# Reshaping a nanobody against a bacterial helix-turn-helix protein

A helical leucine stands out at the site studied here, offering its hydrophobic side chain to the CDR2 loop of a nanobody. It belongs to the target, a bacterial HTH cro/C1-type domain-containing protein. All structures and outcomes are computed, so a prediction of the interface, not an experiment, settles each comparison.

Target sequence: MHLKKIIQLVKDRRESLQVTQEALAELSGVGLRTLKQFESGKGNPTLSTVQHIADALGMEVTLTIKDLRTDQ

Starting nanobody (VHH): QVQLQESGGGLVMTGGSLRLSCAVSGRTFSTLAVAWFRQAPGKEREFVSGMIGSGPYGYSADSVKDRFTISRDKTKNTVYLQMNSLKPEDTAVYYCAAIDLRSGKGPFSAENYDYWGQGTQVTVSS

Predicted structure:
């Protein structure tokens, strides 16, 4: 999954819940500037940063084993 | 089936502190948004503070942000509202409320919440 896809999923979830970036920063403990850079695609987020944001939106970051039929 | 039971309300002097508790049964926090709302006489319910899912931090309304802190104890499945530096304008019935995170409803509007406690009175005297 590309970083751009992850960013879009997070942004869509935040917007659907009507949570502002300011509120998400507080809920996640991630700085507001870091969150804005993340959502704009201009950051280099650590996995920990992504996990904190996801937790604050009721999301989970997981890995799956690739299905051989979809070889991508 | 989520049930919510508030406790810890009471009478306190201006400048005092109270800690409200909300015992949650039926579901774990990972599937819920849990929030405190308050309603003063003649006013609509307003958001005070809330937490989402397994996130470690809460979010509080600007009017109480520097004085109120929401937290939780996962082992007791309980959410707390620590209220410090209380003022007469904080006088209200305080409600604990929850919504299922899979509903897609936002956590800041009272009309989005499906589960409500019966409320606990907080009265702040001069």

Numbering is sequential along each chain and follows no antibody scheme. The leucine is the target's Leu27, and the binder's Ile52, Tyr57 and Tyr59 gather around it. The binder's framework residue Lys65 forms a salt bridge with target Glu26, while CDR3 reaches target Arg13, Leu17 and Val19. Each round mutates the working design, meaning the best so far, and is judged against it.

## Round 1: G55K and L101Y

The binder's Gly55, in CDR2, grazes target Asp55 and Ala56, and its Leu101, in CDR3, makes a backbone hydrogen bond to target Arg13. With lysine and tyrosine in their places, predicted affinity falls sharply. The variant cannot be placed reliably on the target. Either larger side chain might crowd the site.

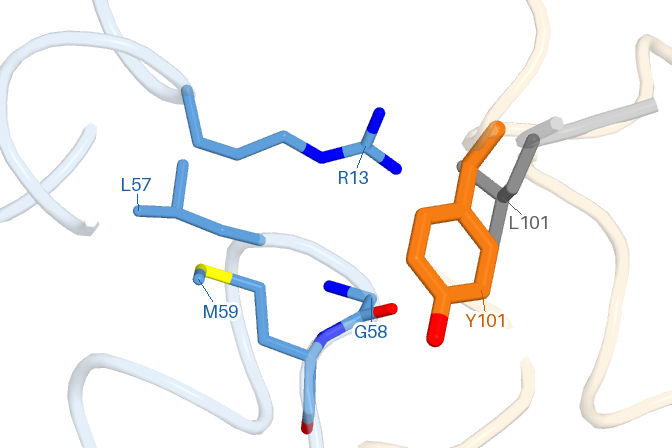
L101Y laid onto the earlier pose, with the old side chain gray, the new one orange, and target Arg13, Leu57, Gly58 and Met59 blue. Only one of the repeated predictions is pictured each time, with dashes for its possible hydrogen bonds; the discussion ignores those that don't recur across predictions.

## Round 2: S54A and G55N

Both mutations affect CDR2 residues that brush target Asp55, with Gly55 also close to target Ala56. The variant scores below the working design, and its binding mode is uncertain. The loop may need the backbone freedom of glycine, although the lost serine hydroxyl could also matter.

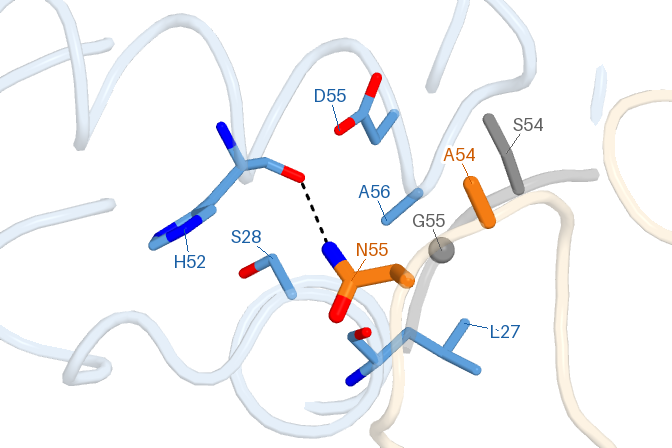
S54A and G55N beside target Leu27, Ser28, His52, Asp55 and Ala56.

## Round 3: S54D and G106D

Aspartate replaces both Ser54, at the edge of target Asp55, and Gly106, which skims target Leu17. The predicted effect is strongly negative, and no dependable complex emerges. One carboxylate would sit near another acid and the other near a hydrophobic side chain, both plausibly unfavorable.

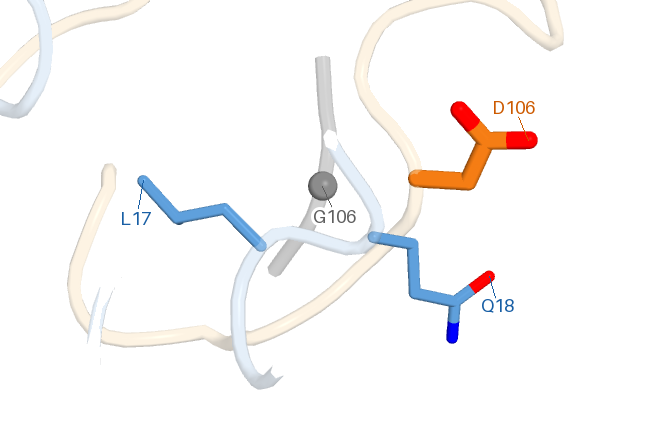
G106D near target Leu17 and Gln18.

## Round 4: Y57V

The binder's Tyr57 lies across target Leu27, Ser28 and Gly29, where a helix ends. A valine here is predicted to bind far more weakly. No clear arrangement is found, but a short, branched side chain probably gives up the ring's coverage without offering anything in exchange.

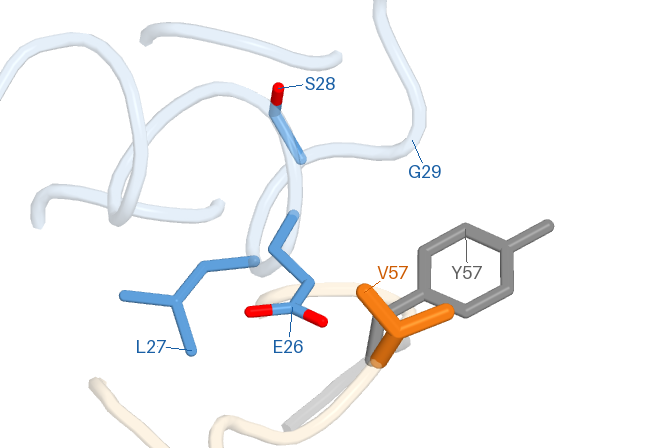
Y57V against target Glu26, Leu27, Ser28 and Gly29.

## Round 5: I52D and S54Y

Ile52, which rests on target Leu27, Ala56 and Leu57, becomes aspartate, and Ser54, beside target Asp55, becomes tyrosine. Predicted affinity drops steeply, leaving the binder's position unresolved. Burying a charge in a hydrophobic patch is the likelier cause, though the mutations are not tested apart.

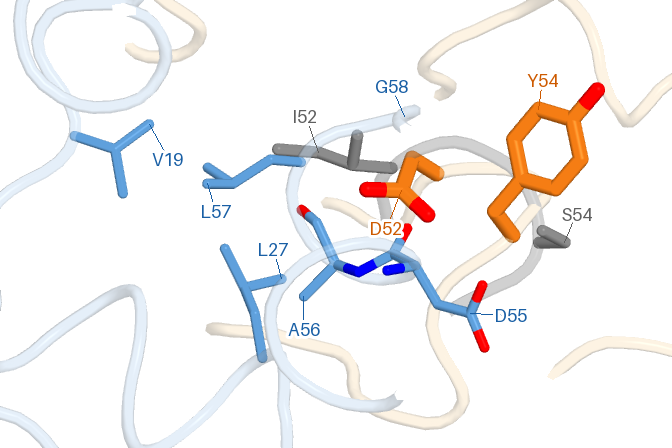
I52D and S54Y laid onto the earlier pose, with target Val19, Leu27, Asp55, Ala56 and Leu57.

## Round 6: L101I and F108I

In CDR3, isoleucine replaces Leu101, whose backbone bonds to target Arg13, and Phe108, which leans on target Val19. This pair scores far below the working design and yields no trustworthy geometry. Isoleucine may be too short to fill the space of the aromatic ring.

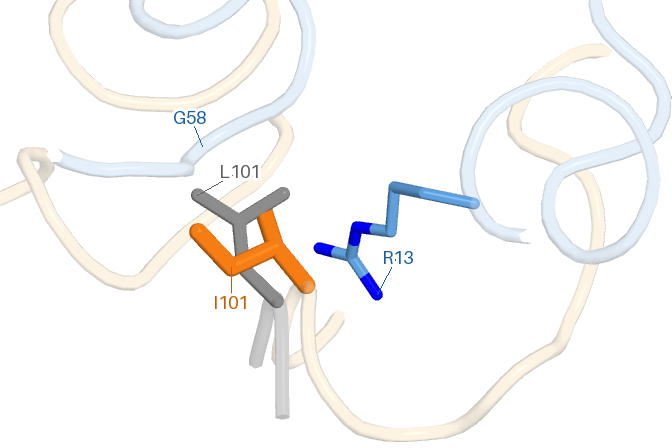
L101I with target Arg13 and Gly58.

## Round 7: Y57S and P107Y

Serine replaces the Tyr57 ring that covers target Leu27 to Gly29, and tyrosine replaces Pro107, which sits against target Leu17 and Val19. The predicted effect is negative. With the docking uncertain, lost packing in CDR2 and excess bulk in CDR3 are both possible explanations.

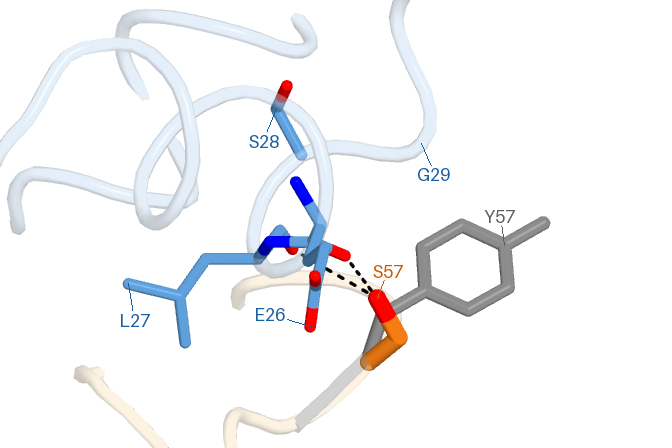
Y57S beside target Glu26 through Gly29.

## Round 8: Y57N

Tyr57, still lying over target Leu27, Ser28 and Gly29, now becomes asparagine. Predicted affinity rises, and Y57N enters the working design. Asn57 hydrogen-bonds to the backbone of target Glu26 and meets Leu27 through both packing and a main-chain hydrogen bond. Nearby, the binder's Ser54 gains a main-chain bond with target Asp55, and its Pro56 settles against target Ser28. The amide seems to replace ring packing with a polar fit that valine cannot supply.

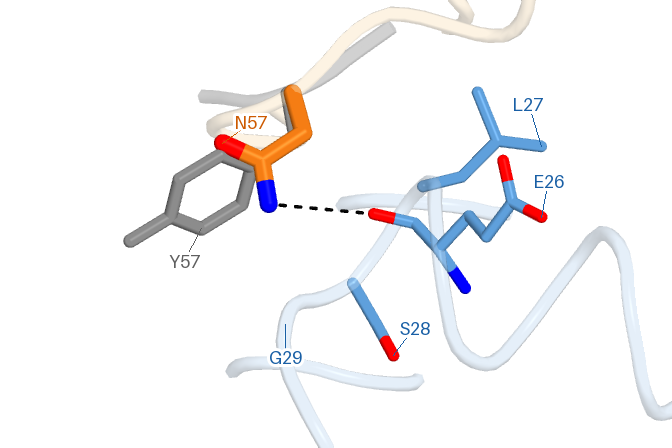
Y57N with target Glu26, Leu27, Ser28 and Gly29.

## Round 9: K105R

The binder's Lys105 has only glancing contact with target Leu17. Exchanging it for arginine leaves predicted affinity about the same, and the mutation is not kept. Arginine stays just as peripheral, which may explain the indifference, although the binder's Gly104 gains a backbone hydrogen bond to target Ser16.

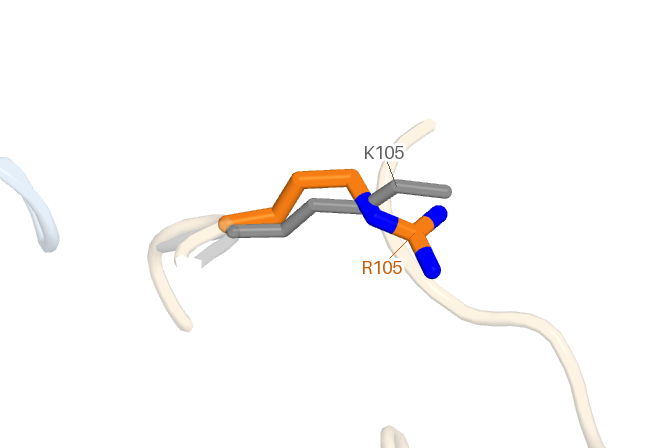
K105R, with no target residue near enough to be drawn.

## Round 10: G106D and F108H

Gly106, lightly touching target Ser16 and Leu17, becomes aspartate, while Phe108, on target Val19, becomes histidine. The variant is predicted to bind much more weakly and has no well-defined placement. Both mutations bring polarity to a largely hydrophobic surface, so either could be responsible.

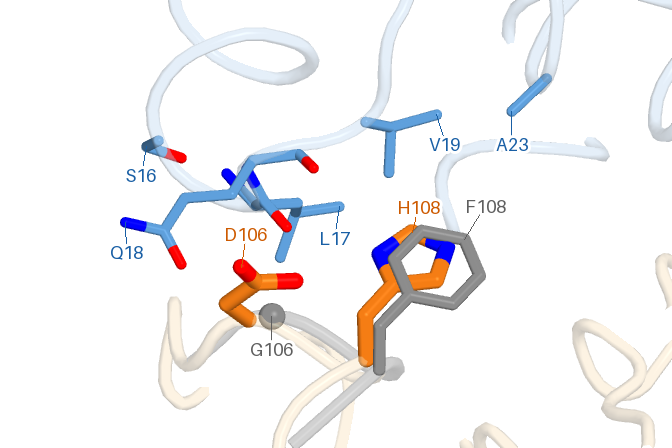
G106D and F108H laid onto the earlier pose, with target Ser16 through Val19 and Ala23.

## Round 11: I52K and G53D

Lysine replaces Ile52 on the target's Leu27, Ala56 and Leu57 patch, and aspartate replaces Gly53, which just reaches target Asp55. Predicted affinity falls a long way, and the complex is too uncertain to interpret. A buried positive charge and repulsion between acids are both plausible costs.

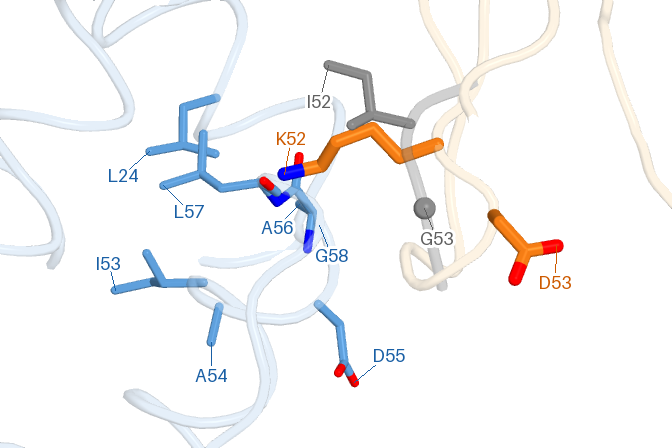
I52K and G53D laid onto the earlier pose, with target Leu24 and Ile53 through Gly58.

## Round 12: I52R and N57Y

Ile52, on the same patch, becomes arginine, and Asn57, bonded to the backbone of target Glu26 and Leu27, reverts to tyrosine. The result scores far below the working design. Arg52 bonds to the backbone of target Asp55 and touches Ala56 but leaves both leucines, while the binder's Ser54 and Gly55 lose their main-chain bonds to Asp55. Tyr57 resumes its original packing, so suspicion falls mainly on the arginine.

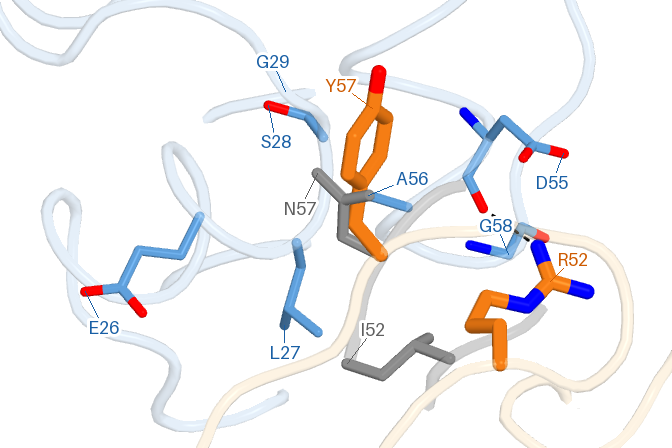
I52R and N57Y with target Glu26 through Gly29, Asp55, Ala56 and Gly58.

## Round 13: S54I

The binder's Ser54 lies against target Asp55 and shares a main-chain hydrogen bond with it. The predicted effect of isoleucine is neutral, so serine stays. Ile54 keeps the packing without the bond, and the binder's Ile52 slips off target Leu27. This position appears able to accept bulk without profiting from it.

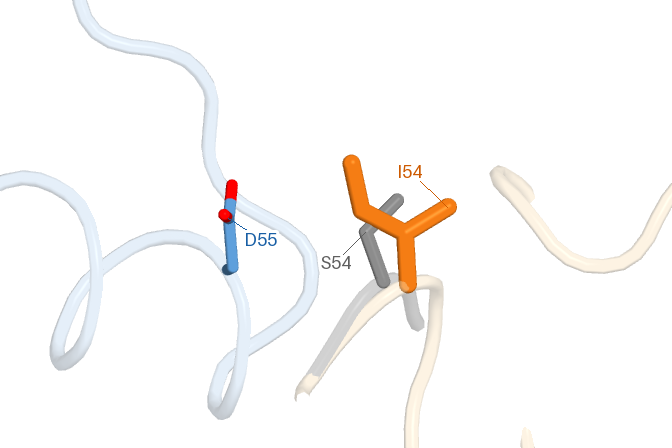
S54I next to target Asp55.

## Round 14: G53S

Gly53, in marginal contact with target Asp55, becomes serine. Predicted affinity falls. Ser53 finds no lasting partner, Ile52 loses target Leu57, and the binder's Ser54 and Gly55 lose their main-chain bonds with Asp55. Even a small side chain here seems to distort the loop.

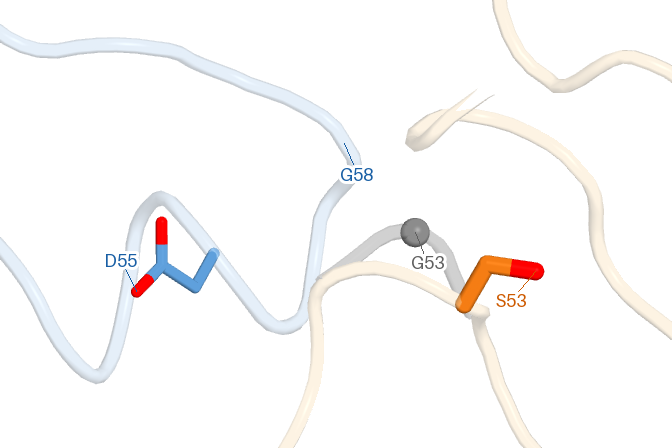
G53S near target Asp55 and Gly58.

## Round 15: L101I and G104N

Leu101, backbone-bonded to target Arg13, becomes isoleucine, and Gly104, hovering by target Arg13, Ser16 and Leu17, becomes asparagine. The variant is predicted to bind more tightly, and both mutations are carried forward.

Ile101 keeps its bond and adds packing against target Gly58, while Asn104 hydrogen-bonds to Arg13. Phe108 reaches target Ala23, although Ile52 loses target Leu27 and Ser54 loosens from target Asp55. A closer CDR3 fit probably outweighs these losses, but neither mutation can be credited alone. The result also suggests that F108I was the main liability in round 6.

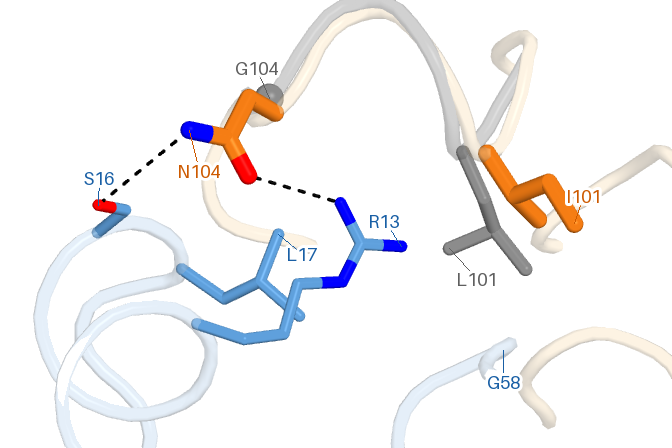
L101I and G104N with target Arg13, Ser16, Leu17 and Gly58.

## Round 16: S54H and G58M

Histidine replaces Ser54, now only brushing target Asp55, and methionine replaces the binder's Gly58, which skirts target Glu26 and Leu27. The predicted effect is heavily negative, with no reliable placement. Since position 54 tolerates isoleucine, crowding by methionine is the more likely cause.

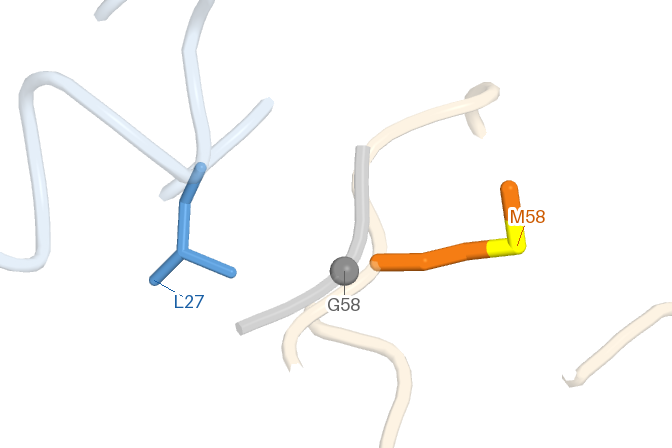
G58M beside target Leu27.

## Round 17: N57Y and P107I

Asn57, bonded to the backbone of target Glu26 and Leu27, returns to tyrosine, and Pro107, against target Leu17 and Val19, becomes isoleucine. The pair scores above the working design and is adopted.

Tyr57 again covers target Leu27 to Gly29. Ile107 retains proline's packing and adds a main-chain hydrogen bond with Leu17, and Gly106 forms another with target Ser16, though Ile52 loses target Ala56. Unlike proline, isoleucine has a backbone NH to donate, which may let CDR3 pair with the target's main chain. That is a plausible source of the gain, given that asparagine is favored over tyrosine in round 8, but P107I is not tested alone.

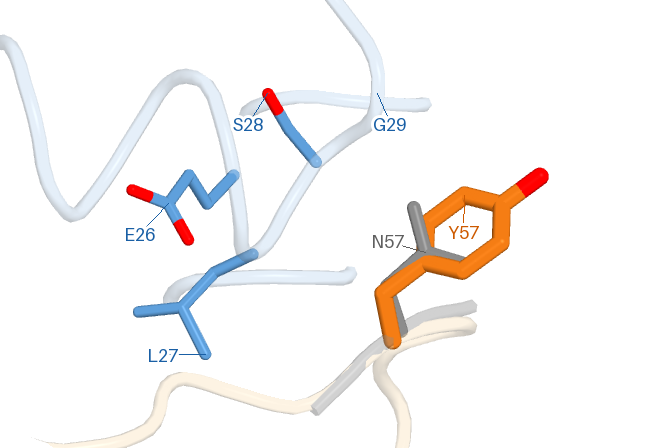
N57Y over target Glu26, Leu27, Ser28 and Gly29.

## Round 18: S54R and Y59L

Ser54, now hydrogen-bonded to the backbone of target Asp55, becomes arginine, and Tyr59, lying on target Ala23, Glu26 and Leu27, becomes leucine. Predicted affinity is essentially unchanged, and neither mutation is kept. Arg54 hardly engages Asp55, Leu59 preserves the tyrosine's contacts, and Asn104 gains packing against target Ser16. Hydrophobic coverage may be enough at position 59.

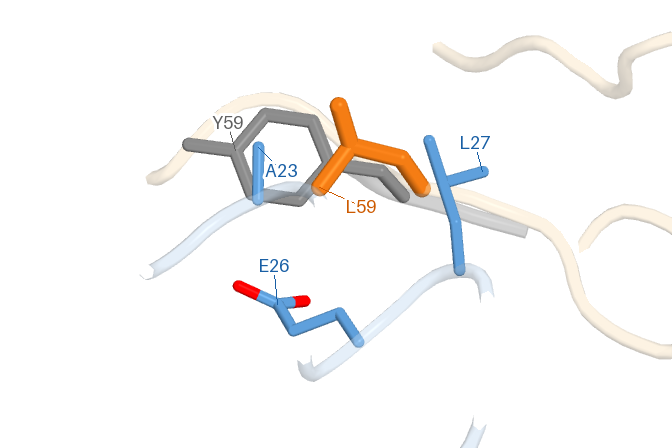
Y59L against target Ala23, Glu26 and Leu27.

## The design with L101I, G104N and P107I

The best design is that of round 17, which is predicted to bind far more tightly than the start and has a confidently modelled interface. With Tyr57 restored, all its net mutations lie in CDR3.

Final sequence: QVQLQESGGGLVMTGGSLRLSCAVSGRTFSTLAVAWFRQAPGKEREFVSGMIGSGPYGYSADSVKDRFTISRDKTKNTVYLQMNSLKPEDTAVYYCAAIDIRSNKGIFSAENYDYWGQGTQVTVSS

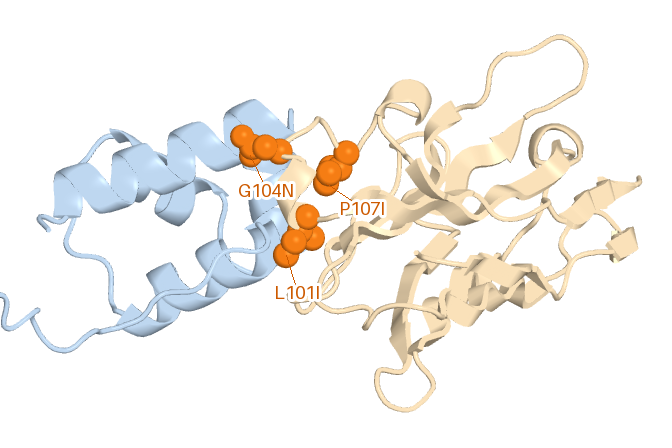
The final complex, with the target pale blue, the binder pale orange and the side chains that differ from the start as orange spheres.

## What this target wants from a binder

The predictions favor hydrophobic packing bordered by hydrogen bonds, many involving the backbone. In CDR3, they favor Ile107 and an aromatic Phe108 over the target's Leu17, Val19 and Ala23, with the main chain of Gly106 and Ile107 bonded to target Ser16 and Leu17. An aliphatic residue at 101 holds target Arg13 through its backbone, and a neutral amide at 104 reaches both Arg13 and Ser16.

In CDR2, they favor a hydrophobic Ile52 against target Leu57, and tyrosine or leucine at 59 on the helix bearing target Glu26, the salt-bridge partner of the binder's Lys65. Binder position 57 can use either tyrosine's packing or asparagine's hydrogen bonds, whereas valine is strongly disfavored. The binder's Ser54 and Gly55 bond to the backbone of target Asp55, although position 54, like 105, tolerates some substitution.

The predictions argue against charge at binder position 52, aspartate at 106, replacing Phe108 with isoleucine or histidine, and adding side chains to the binder's glycines at 53, 55 and 58. Of these warnings, only that for Gly53 rests on a single mutation; the rest are inferred from pairs.